Mutating a nanobody against a bacterial MarR-type protein

The nanobody covers a largely helical surface of its target, a bacterial HTH MarR-type domain-containing protein. Positively charged side chains lie there among aromatic rings, prolines, leucines and small polar residues. All structures here are models, and every verdict on whether a mutation helps, harms or preserves binding comes from computation rather than measurement.

Target sequence: MSEIDAHGRNGDRRDTGENAGQNAGTADDLLLSSQICFAVYSAAHAFNRIYKPLLDRIGLTYPQYLVLLLLWEQDGQTMKTLGQRLYLDSGTLTPLLKRLEAAGLVSRARDAQDERLMRISLTEAGASLREKATPFPHEIVCAAGRPAERLVALRDEILALRDSLHAAAAPDRGAA

Starting nanobody: EVQLVESGGGLVQAGGSLRLSCVASGIDISDDYLAWYRQPPGNERDWVATIGSDQTDYADSVKGRFTVSRDNAKNTLYLQMNSLEPEDTATYYCWDEDNLIWGQGTLVTVSS

In silico complex, binder last:
């Protein structure tokens, strides 16, 4: 009946001699396996590997899919807005948009009020392609092997991290 | 570690040739949509060439002179550059569009 201290109540006290922050603050903190930035980076590549066969069936690359997700949410966005929302510069974004246009999925036109702006709109084919992508979120959840609620919580934590990093990198006006 | 590493850049005379390589490690780039970009000194990064499963495409400025190819067994993307011109001077980057990975770049300098 009594747990013969077989377990010792200080299982958490086995932190004696262990400094949780020290594992992160030792010289071995430069190990790649200790880097949260690499964990996020490599997980993103793992997601892309899952997406690849799904997107190949509908003729899209991953960033093209992201563009379509944004346009399915709100059509007629500018190339500048798409680039800002996707963290892609125009040199990367322009060729993939040209390929979407050549495939008949989007059209690109100068904004009537500001000719420096390029607006991207769905064609009928581009809008209807949404139906073929509807199963993808479920496929991703299945591949992740986790309850959807855990993935949502993870997403929220990653977004919070991103926002904190953006704030820390905020422009240093006039300083180096 | 996942990375793309370009090599084969260097100094070459106008009219010469170079072959760039981009070796992937930590990922398999077979069947990926891959591209070469270049950044001339002081300028924005420009698209050069793209290779997908069954197609290749080239910027107008390099058509007929450059050839993109891949060797999936070596996990490597290539750019054969012939008839080089001083305007081809740039840092050349490989790009895996499916994984959103850039290489670190290799400098090509074409002198007259």
């Amino acid at each position: 009946m009594s747990e013969i201290d077989a377990h010792g109540r200080n299982g958490d006290r086995r932190d004696t001699g262990e400094n949780a922050g020290q594992n992160a603050g030792t010289a071995d903190d430069l190990l790649l396996s200790s880097q949260i930035c690499f964990a996020v980076y490599s997980a993103a590549h793992a997601f892309n590997r899952i997406y690849k066969p799904l997107l190949d069936r509908i003729g899209l690359t991953y960033p093209q899919y992201l563009v379509l997700l944004l346009l399915w949410e709100q059509d007629g966005q500018t190339m500048k807005t798409l680039g800002q929302r996707l963290y892609l510069d125009s040199g990367t974004l322009t060729p993939l948009l040209k390929r979407l246009e050549a495939a008949g999925l989007v059209s690109r036109a100068r904004d009537a009020q500001d000719e420096r702006l390029m607006r991207i709109s769905l064609t009928e084919a581009g809008a209807s392609l949404r139906e073929k992508a509807t199963p993808f979120p479920h496929e991703i959840v299945c591949a992740a092997g986790r309850p959807a609620e855990r993935l949502v919580a993870l997403r929220d934590e990653i977004l919070a991290l991103r926002d904190s990093l953006h704030a820390a990198a905020a422009p240093d006006r006039g300083a180096a | 570690e996942v990375q793309l590493v370009e090599s084969g850049g260097g100094l070459v005379q106008a009219g010469g040739s170079l072959r760039l390589s981009c070796v992937a490690s930590g990922i398999d780039i077979s069947d990926d949509y891959l591209a070469w970009y270049r950044q001339p000194p002081g300028n924005e990064r420009d698209w050069v060439a793209t290779i997908g499963s069954d197609q290749t495409d080239y910027a107008d400025s390099v058509k007929g002179r450059f050839t993109v190819s891949r060797d999936n067994a070596k996990n490597t993307l290539y750019l054969q550059m012939n008839s080089l011109e001083p305007e081809d001077t740039a840092t050349y980057y490989c790009w895996d569009e499916d994984n959103l990975i850039w290489g670190q770049g290799t400098l090509v300098t074409v002198s007259s």

Residues are numbered sequentially along each chain, not by an antibody scheme. Mutations are always in the binder, and each design is built from, and compared with, the best design so far.

1. Q: What does Tyr33→Arg do in CDR1? A: The modelled interface deteriorates. Tyr33 lies against the target's Thr61 and Arg99 and hydrogen-bonds to the latter, whereas arginine reaches only Thr61. The binder's Glu97 also loses its salt bridge to target Arg99, although binder Trp102 gains a hydrogen bond to target Thr92. A positive charge probably sits poorly beside the target's own arginine.

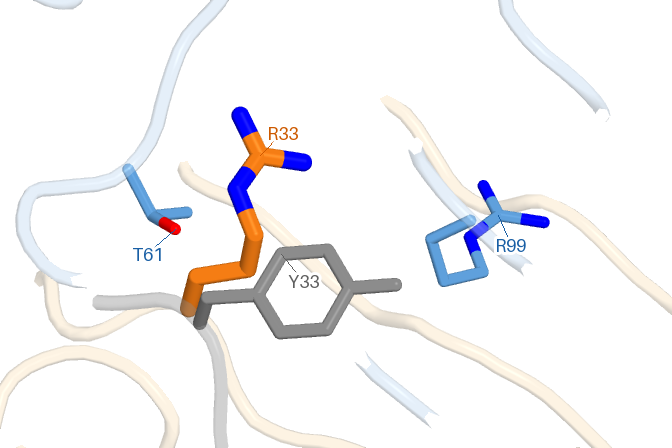
Tyr33→Arg with target Thr61 and Arg99; close-ups show the old side chain in gray, the new one in orange and target residues in blue. These views use one predicted model apiece and draw its polar contacts as dashes; a bond that most other predictions lack is treated as absent in the text.

2. Q: How does Ser53→Ala/Thr56→Ile fare in CDR2? A: The modelled interface holds about level. Neither position makes lasting contact with the target before or after, which may be why losing the hydroxyl groups matters little. Binder Trp102 picks up a hydrogen bond to target Thr92, but the starting design remains the best so far.

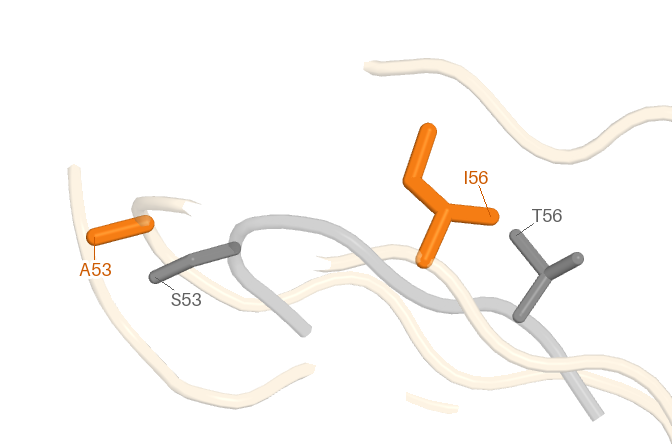
Ser53→Ala/Thr56→Ile, with no target residue near enough to be drawn.

3. Q: What about Ser53→Lys? A: The modelled interface improves, and this becomes the best design so far. Like the serine, the lysine has no persistent partner on the target, so direct contacts do not explain the gain. A longer-range attraction to the target's nearby Asp56 is one possibility.

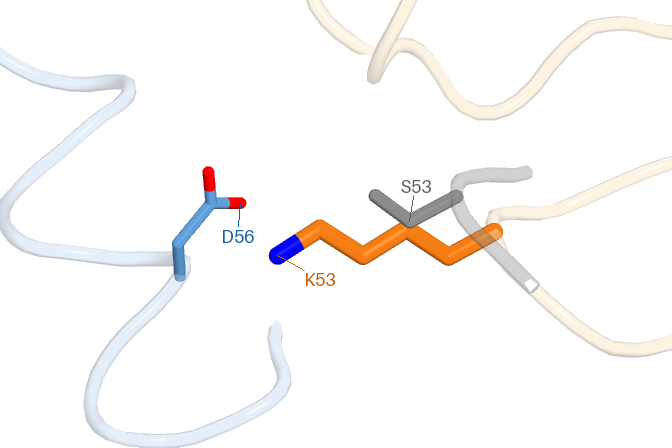
Ser53→Lys with target Asp56.

4. Q: With Lys53 in place, what follows from Tyr33→His? A: The modelled interface deteriorates sharply. Histidine keeps the contact with target Thr61 but loses Arg99. Elsewhere, binder Val2 and Asn99 lose backbone hydrogen bonds to target Tyr41 and Asn48, respectively, and binder Asp98 no longer rests against target Lys52. The smaller, more polar ring seems unable to support the same fit.

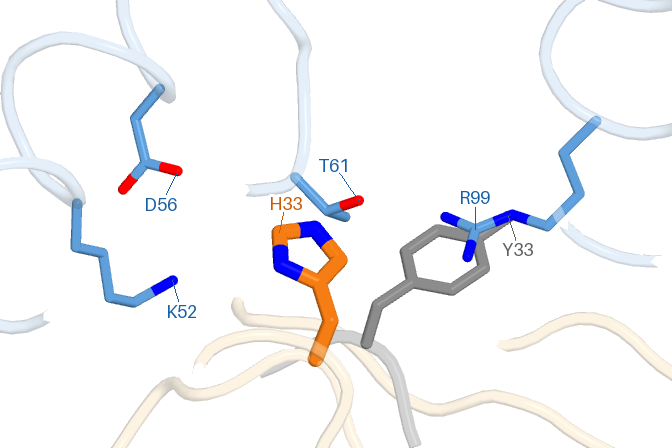
Tyr33→His with target Lys52, Asp56, Thr61 and Arg99.

5. Q: What happens with Tyr33→Phe/Leu100→Met, in CDR1 and CDR3? A: This pair improves the modelled interface, and both mutations are carried forward. Phenylalanine gives up the hydrogen bond but still lies against target Thr61 and Arg99. Methionine keeps leucine's contacts with target Tyr62 and Pro63 and extends to Leu88, plausibly because its flexible chain suits this nonpolar patch. Since the mutations arrive together, neither can claim the gain alone.

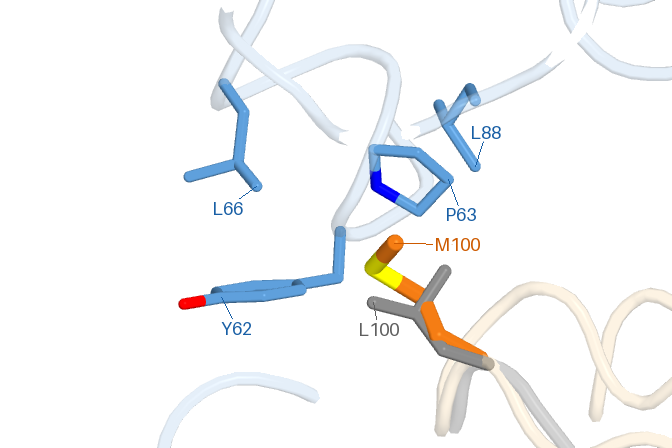
Leu100→Met with target Tyr62, Pro63, Leu66 and Leu88.

6. Q: What is the effect of Asp98→Ile in CDR3? A: The modelled interface deteriorates severely. Aspartate nestles against the target's Lys52 and forms a salt bridge with it; with isoleucine, the complex cannot be modelled reliably. A branched hydrocarbon offers lysine no counter-charge, which probably contributes to the loss.

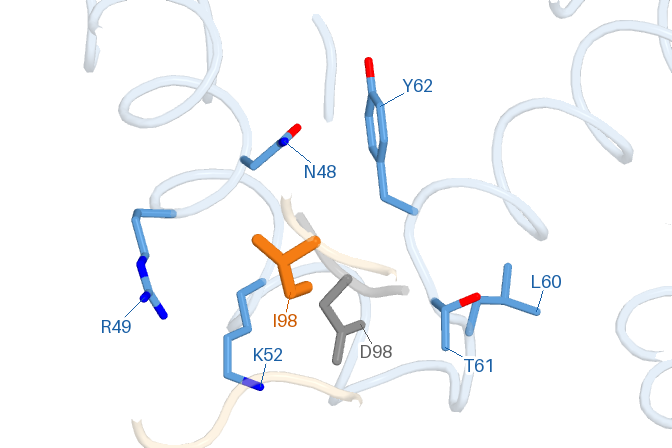
Asp98→Ile with target Asn48, Arg49, Lys52, Leu60, Thr61 and Tyr62.

7. Q: And Asp98→Ser? A: Serine makes the modelled interface deteriorate. The salt bridge disappears, and the new side chain only grazes target Asn48, Lys52 and Tyr62. Binder Asp31 also loses its backbone hydrogen bond to target Lys52, while binder Asp32 and Asn99 lose their salt bridge and hydrogen bond to target Arg49. The charge at position 98 appears to steady a wider polar network.

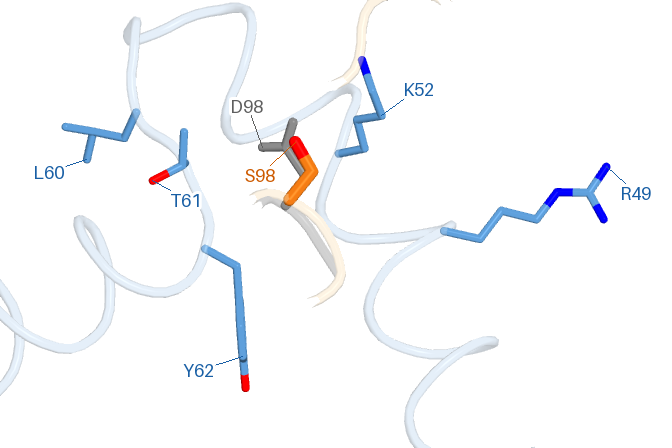
Asp98→Ser with target Arg49, Lys52, Leu60, Thr61 and Tyr62.

8. Q: What does Trp95→Val do in CDR3? A: The result is a large deterioration of the modelled interface. Tryptophan presses against the target's Thr92, and with valine no trustworthy binding arrangement emerges. The much smaller side chain may leave a gap or fail to brace the loop.

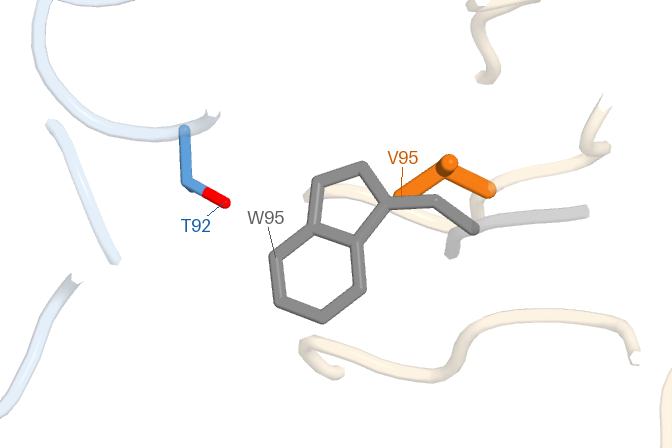
Trp95→Val with target Thr92.

9. Q: How does Asp98→Thr compare? A: The modelled interface deteriorates. Threonine still lies against target Lys52 but cannot form the salt bridge. As with serine, the bonds from binder Asp31 to target Lys52, and from binder Asp32 and Asn99 to target Arg49, are lost. All the neutral replacements tried fall short, which suggests that contact alone cannot substitute for the charge.

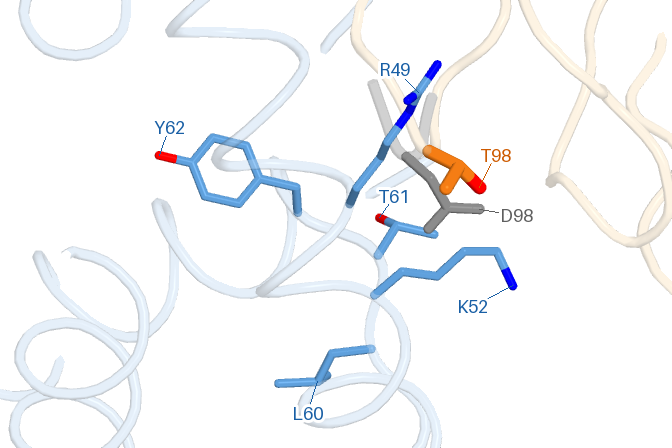
Asp98→Thr with target Arg49, Lys52, Leu60, Thr61 and Tyr62.

10. Q: What comes of Phe33→Pro? A: The modelled interface deteriorates greatly. Proline touches target Thr61 but no longer Arg99, and CDR3 rearranges its contacts. Binder Asp98 stops resting against target Lys52 and gains hydrogen bonds to target Asn48 and the Tyr62 backbone. Binder Asn99 trades its backbone bond to target Asn48 for a side-chain bond and lets go of target Arg49. The new bonds do not appear to offset losing the aromatic ring and constraining the backbone.

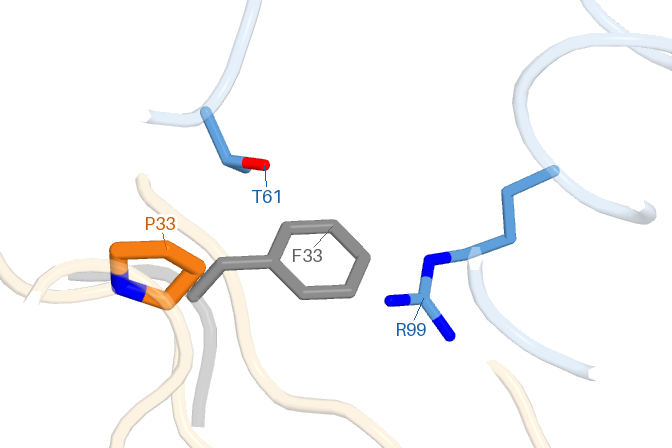
Phe33→Pro with target Thr61 and Arg99.

11. Q: What happens with Glu97→Trp in CDR3? A: A steep deterioration of the modelled interface follows. Glutamate hydrogen-bonds to target Thr61, fits against Thr61, Pro63 and Leu96, and forms a salt bridge with Arg99. Tryptophan yields no dependable model of the complex, probably because it removes the charge and crowds a closely fitted site.

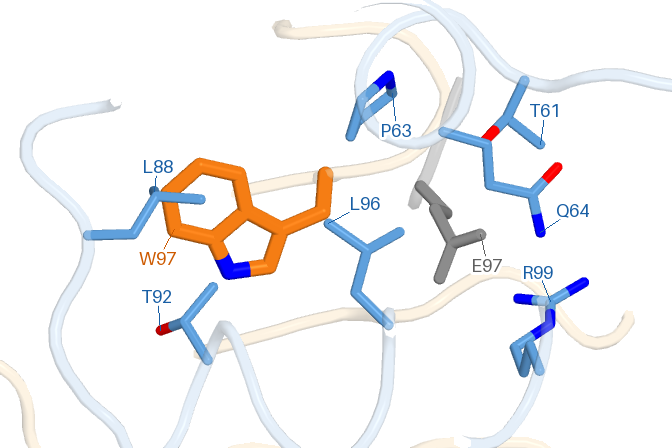
Glu97→Trp with target Thr61, Pro63, Gln64, Leu88, Thr92, Leu96 and Arg99.

12. Q: How does Asp28→Phe/Asp32→Glu fare in CDR1? A: Together they make the modelled interface deteriorate. Asp28 only brushes target Arg49, and phenylalanine finds no stable contact. Asp32 forms a salt bridge with that arginine, while the longer glutamate merely skims target Lys52. Binder Asn99 also loses its hydrogen bond to target Arg49. Keeping the negative charge does not preserve the bridge here, though the mutations' effects cannot be separated.

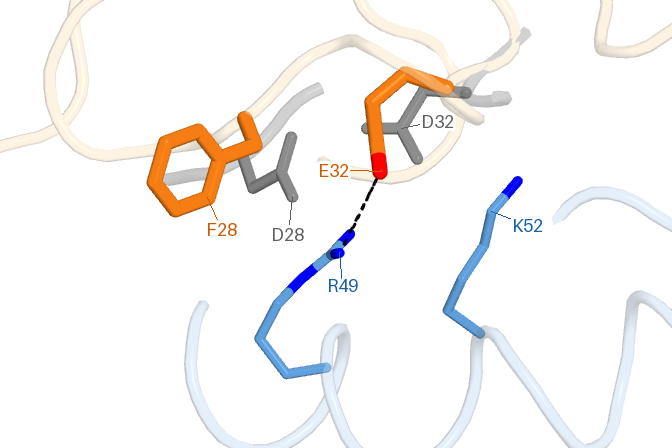
Asp28→Phe/Asp32→Glu with target Arg49 and Lys52.

13. Q: What about Phe33→Glu? A: The modelled interface deteriorates. Glutamate keeps the contact with target Thr61 and forms a salt bridge with Arg99, against which binder Thr50 now also rests. That arginine already pairs with binder Glu97, so another acid may be worth less than a broad aromatic face.

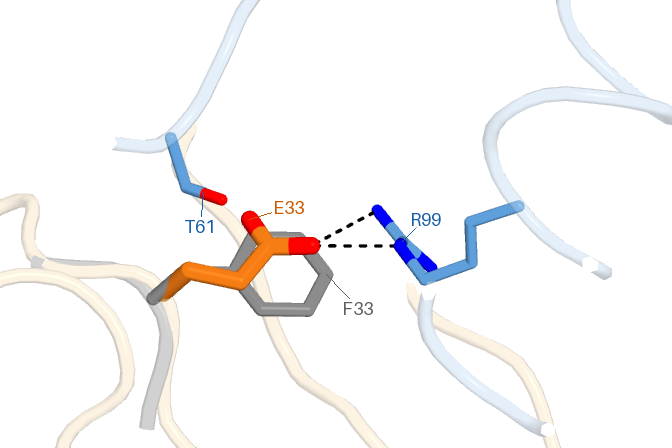
Phe33→Glu with target Thr61 and Arg99.

14. Q: What follows from Glu97→Asp/Leu100 restored, that is, Glu97→Asp/Met100→Leu? A: The modelled interface deteriorates drastically. No credible arrangement of the complex remains, so neither glutamate's network nor methionine's nonpolar contacts can be traced to the replacements. Leucine is accommodated in earlier designs, which points toward the shorter aspartate failing to reach target Thr61 and Arg99, but this pair does not isolate it.

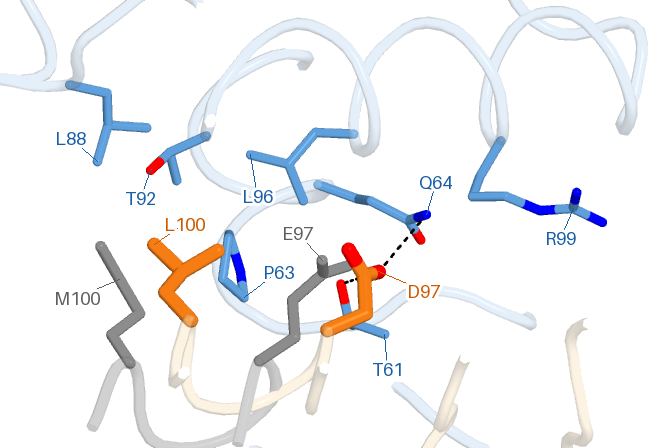
Glu97→Asp/Met100→Leu with target Thr61, Pro63, Gln64, Leu88, Thr92, Leu96 and Arg99.

15. Q: What is the effect of Asp28→Phe/Phe33→Tyr? A: There is a large deterioration in the modelled interface. Position 28 touches target Arg49 only lightly with either side chain. Tyrosine keeps target Thr61 but loses Arg99, although it reaches both in the starting design. These modest contact changes do not fully explain the size of the drop, and neither mutation can be blamed alone.

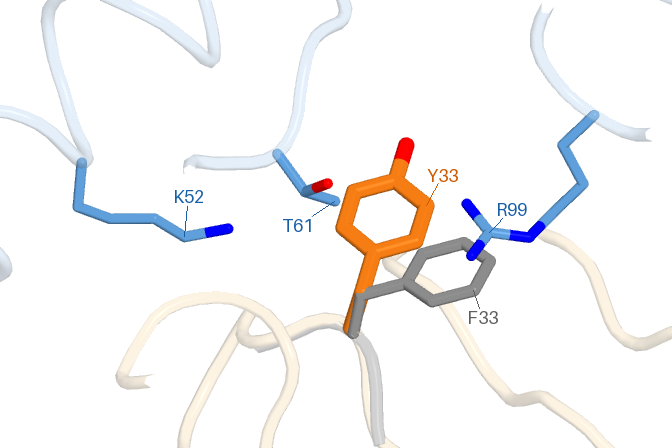
Phe33→Tyr with target Lys52, Thr61 and Arg99.

16. Q: What does Ile27→Trp do in CDR1? A: The modelled interface improves, and Trp27 joins the best design so far. Isoleucine makes no lasting target contact, whereas tryptophan settles against the target's His45 and Arg49, and binder Ile101 gives up its own contact with that histidine. A broad indole ring is well suited to lying against histidine and arginine, which probably accounts for the gain.

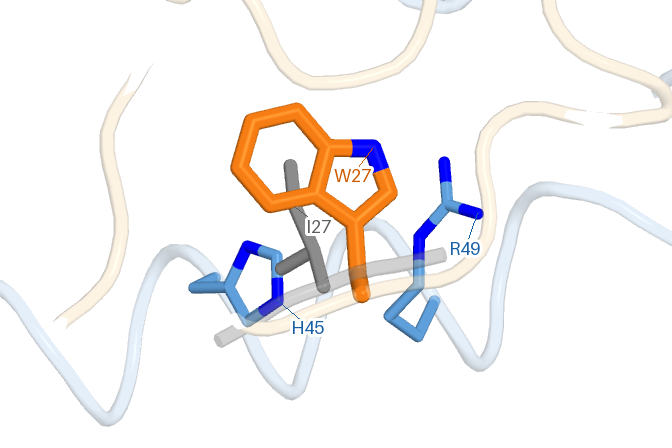
Ile27→Trp with target His45 and Arg49.

17. Q: With Trp27 in place, how does Asp32→Gln fare? A: Glutamine causes the modelled interface to deteriorate. The salt bridge to target Arg49 gives way to a glancing contact with Lys52. Binder Trp27 loses target His45 and Arg49, and binder Asn99 loses its hydrogen bond to that arginine. Binder Ile101 returns to target His45, while binder Asp31 comes close to the like-charged target Asp56. Taken with the glutamate variant, this suggests that a short acid holds the arginine where its other partners can use it.

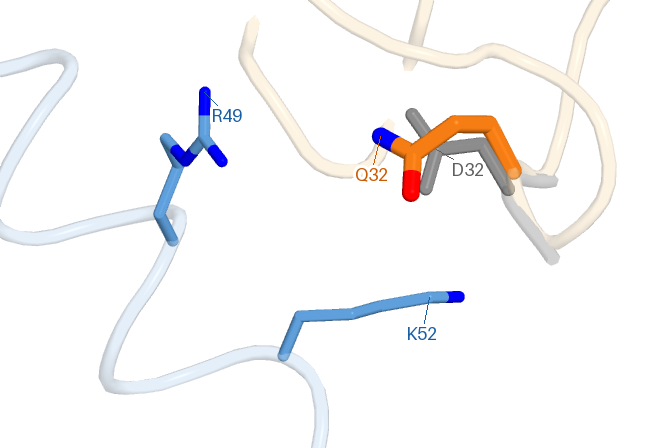
Asp32→Gln with target Arg49 and Lys52.

18. Q: What happens with Phe33→Asp? A: The modelled interface deteriorates heavily. Aspartate still touches target Thr61 and forms a salt bridge with Lys52, but it loses Arg99 and sits near the target's negatively charged Asp56. Binder Trp27 also loses target Arg49, and binder Glu97 loses target Leu96. Repulsion and the missing ring probably outweigh the new bridge.

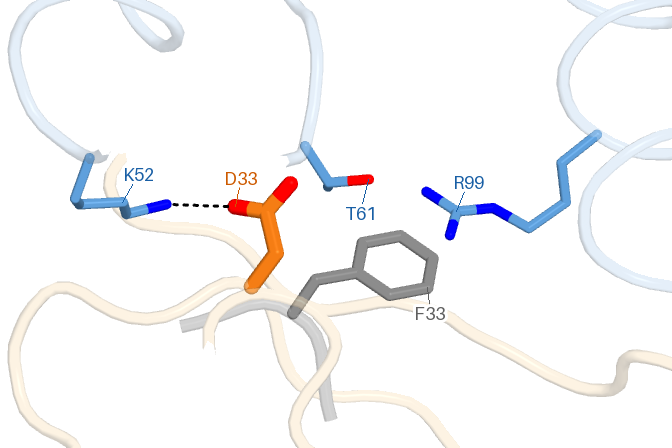
Phe33→Asp with target Lys52, Thr61 and Arg99.

The best design overall is design 16, which carries Ile27→Trp/Tyr33→Phe/Ser53→Lys/Leu100→Met. Its modelled interface is predicted with confidence and is greatly improved over the start.

Final nanobody: EVQLVESGGGLVQAGGSLRLSCVASGWDISDDFLAWYRQPPGNERDWVATIGKDQTDYADSVKGRFTVSRDNAKNTLYLQMNSLEPEDTATYYCWDEDNMIWGQGTLVTVSS

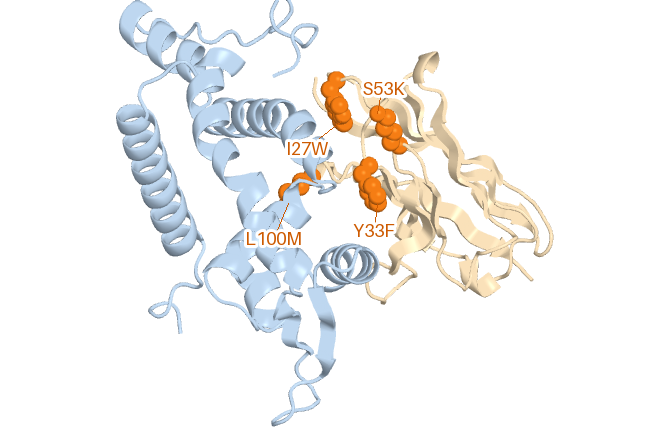
The whole final complex, with the target in pale blue, the binder in pale orange and side chains that differ from the start as orange spheres.

What does this target want from a binder? The predictions favor acids of the right length facing its positive charges: binder Asp32 for target Arg49, binder Asp98 for target Lys52, and binder Glu97 for target Arg99 and Thr61. Binder Asp31 and Asn99 add hydrogen bonds around this network.

They also favor large aromatic side chains alongside those acids: binder Trp27 against target His45 and Arg49, binder Phe33 against target Thr61 and Arg99, and binder Trp95 against target Thr92. Binder Met100, introduced together with Phe33, covers target Tyr62, Pro63 and Leu88. Lysine is favored at binder position 53 despite having no steady contact. In the framework, Val2 meets target Tyr41 and His45, Tyr37 and Trp47 meet target Pro95, and Trp102 meets target Thr92, though none of these binder positions is mutated here.

The predictions argue against neutralizing binder positions 32, 97 or 98, shrinking Trp95, or placing a charged residue, histidine or proline at position 33. Swapping one acid for the other at 32 or 97 and placing phenylalanine at 28 also look unpromising, although each appears only in a paired mutation. A new salt bridge or hydrogen bond is no guarantee of better predicted binding when it comes at the cost of the existing fit.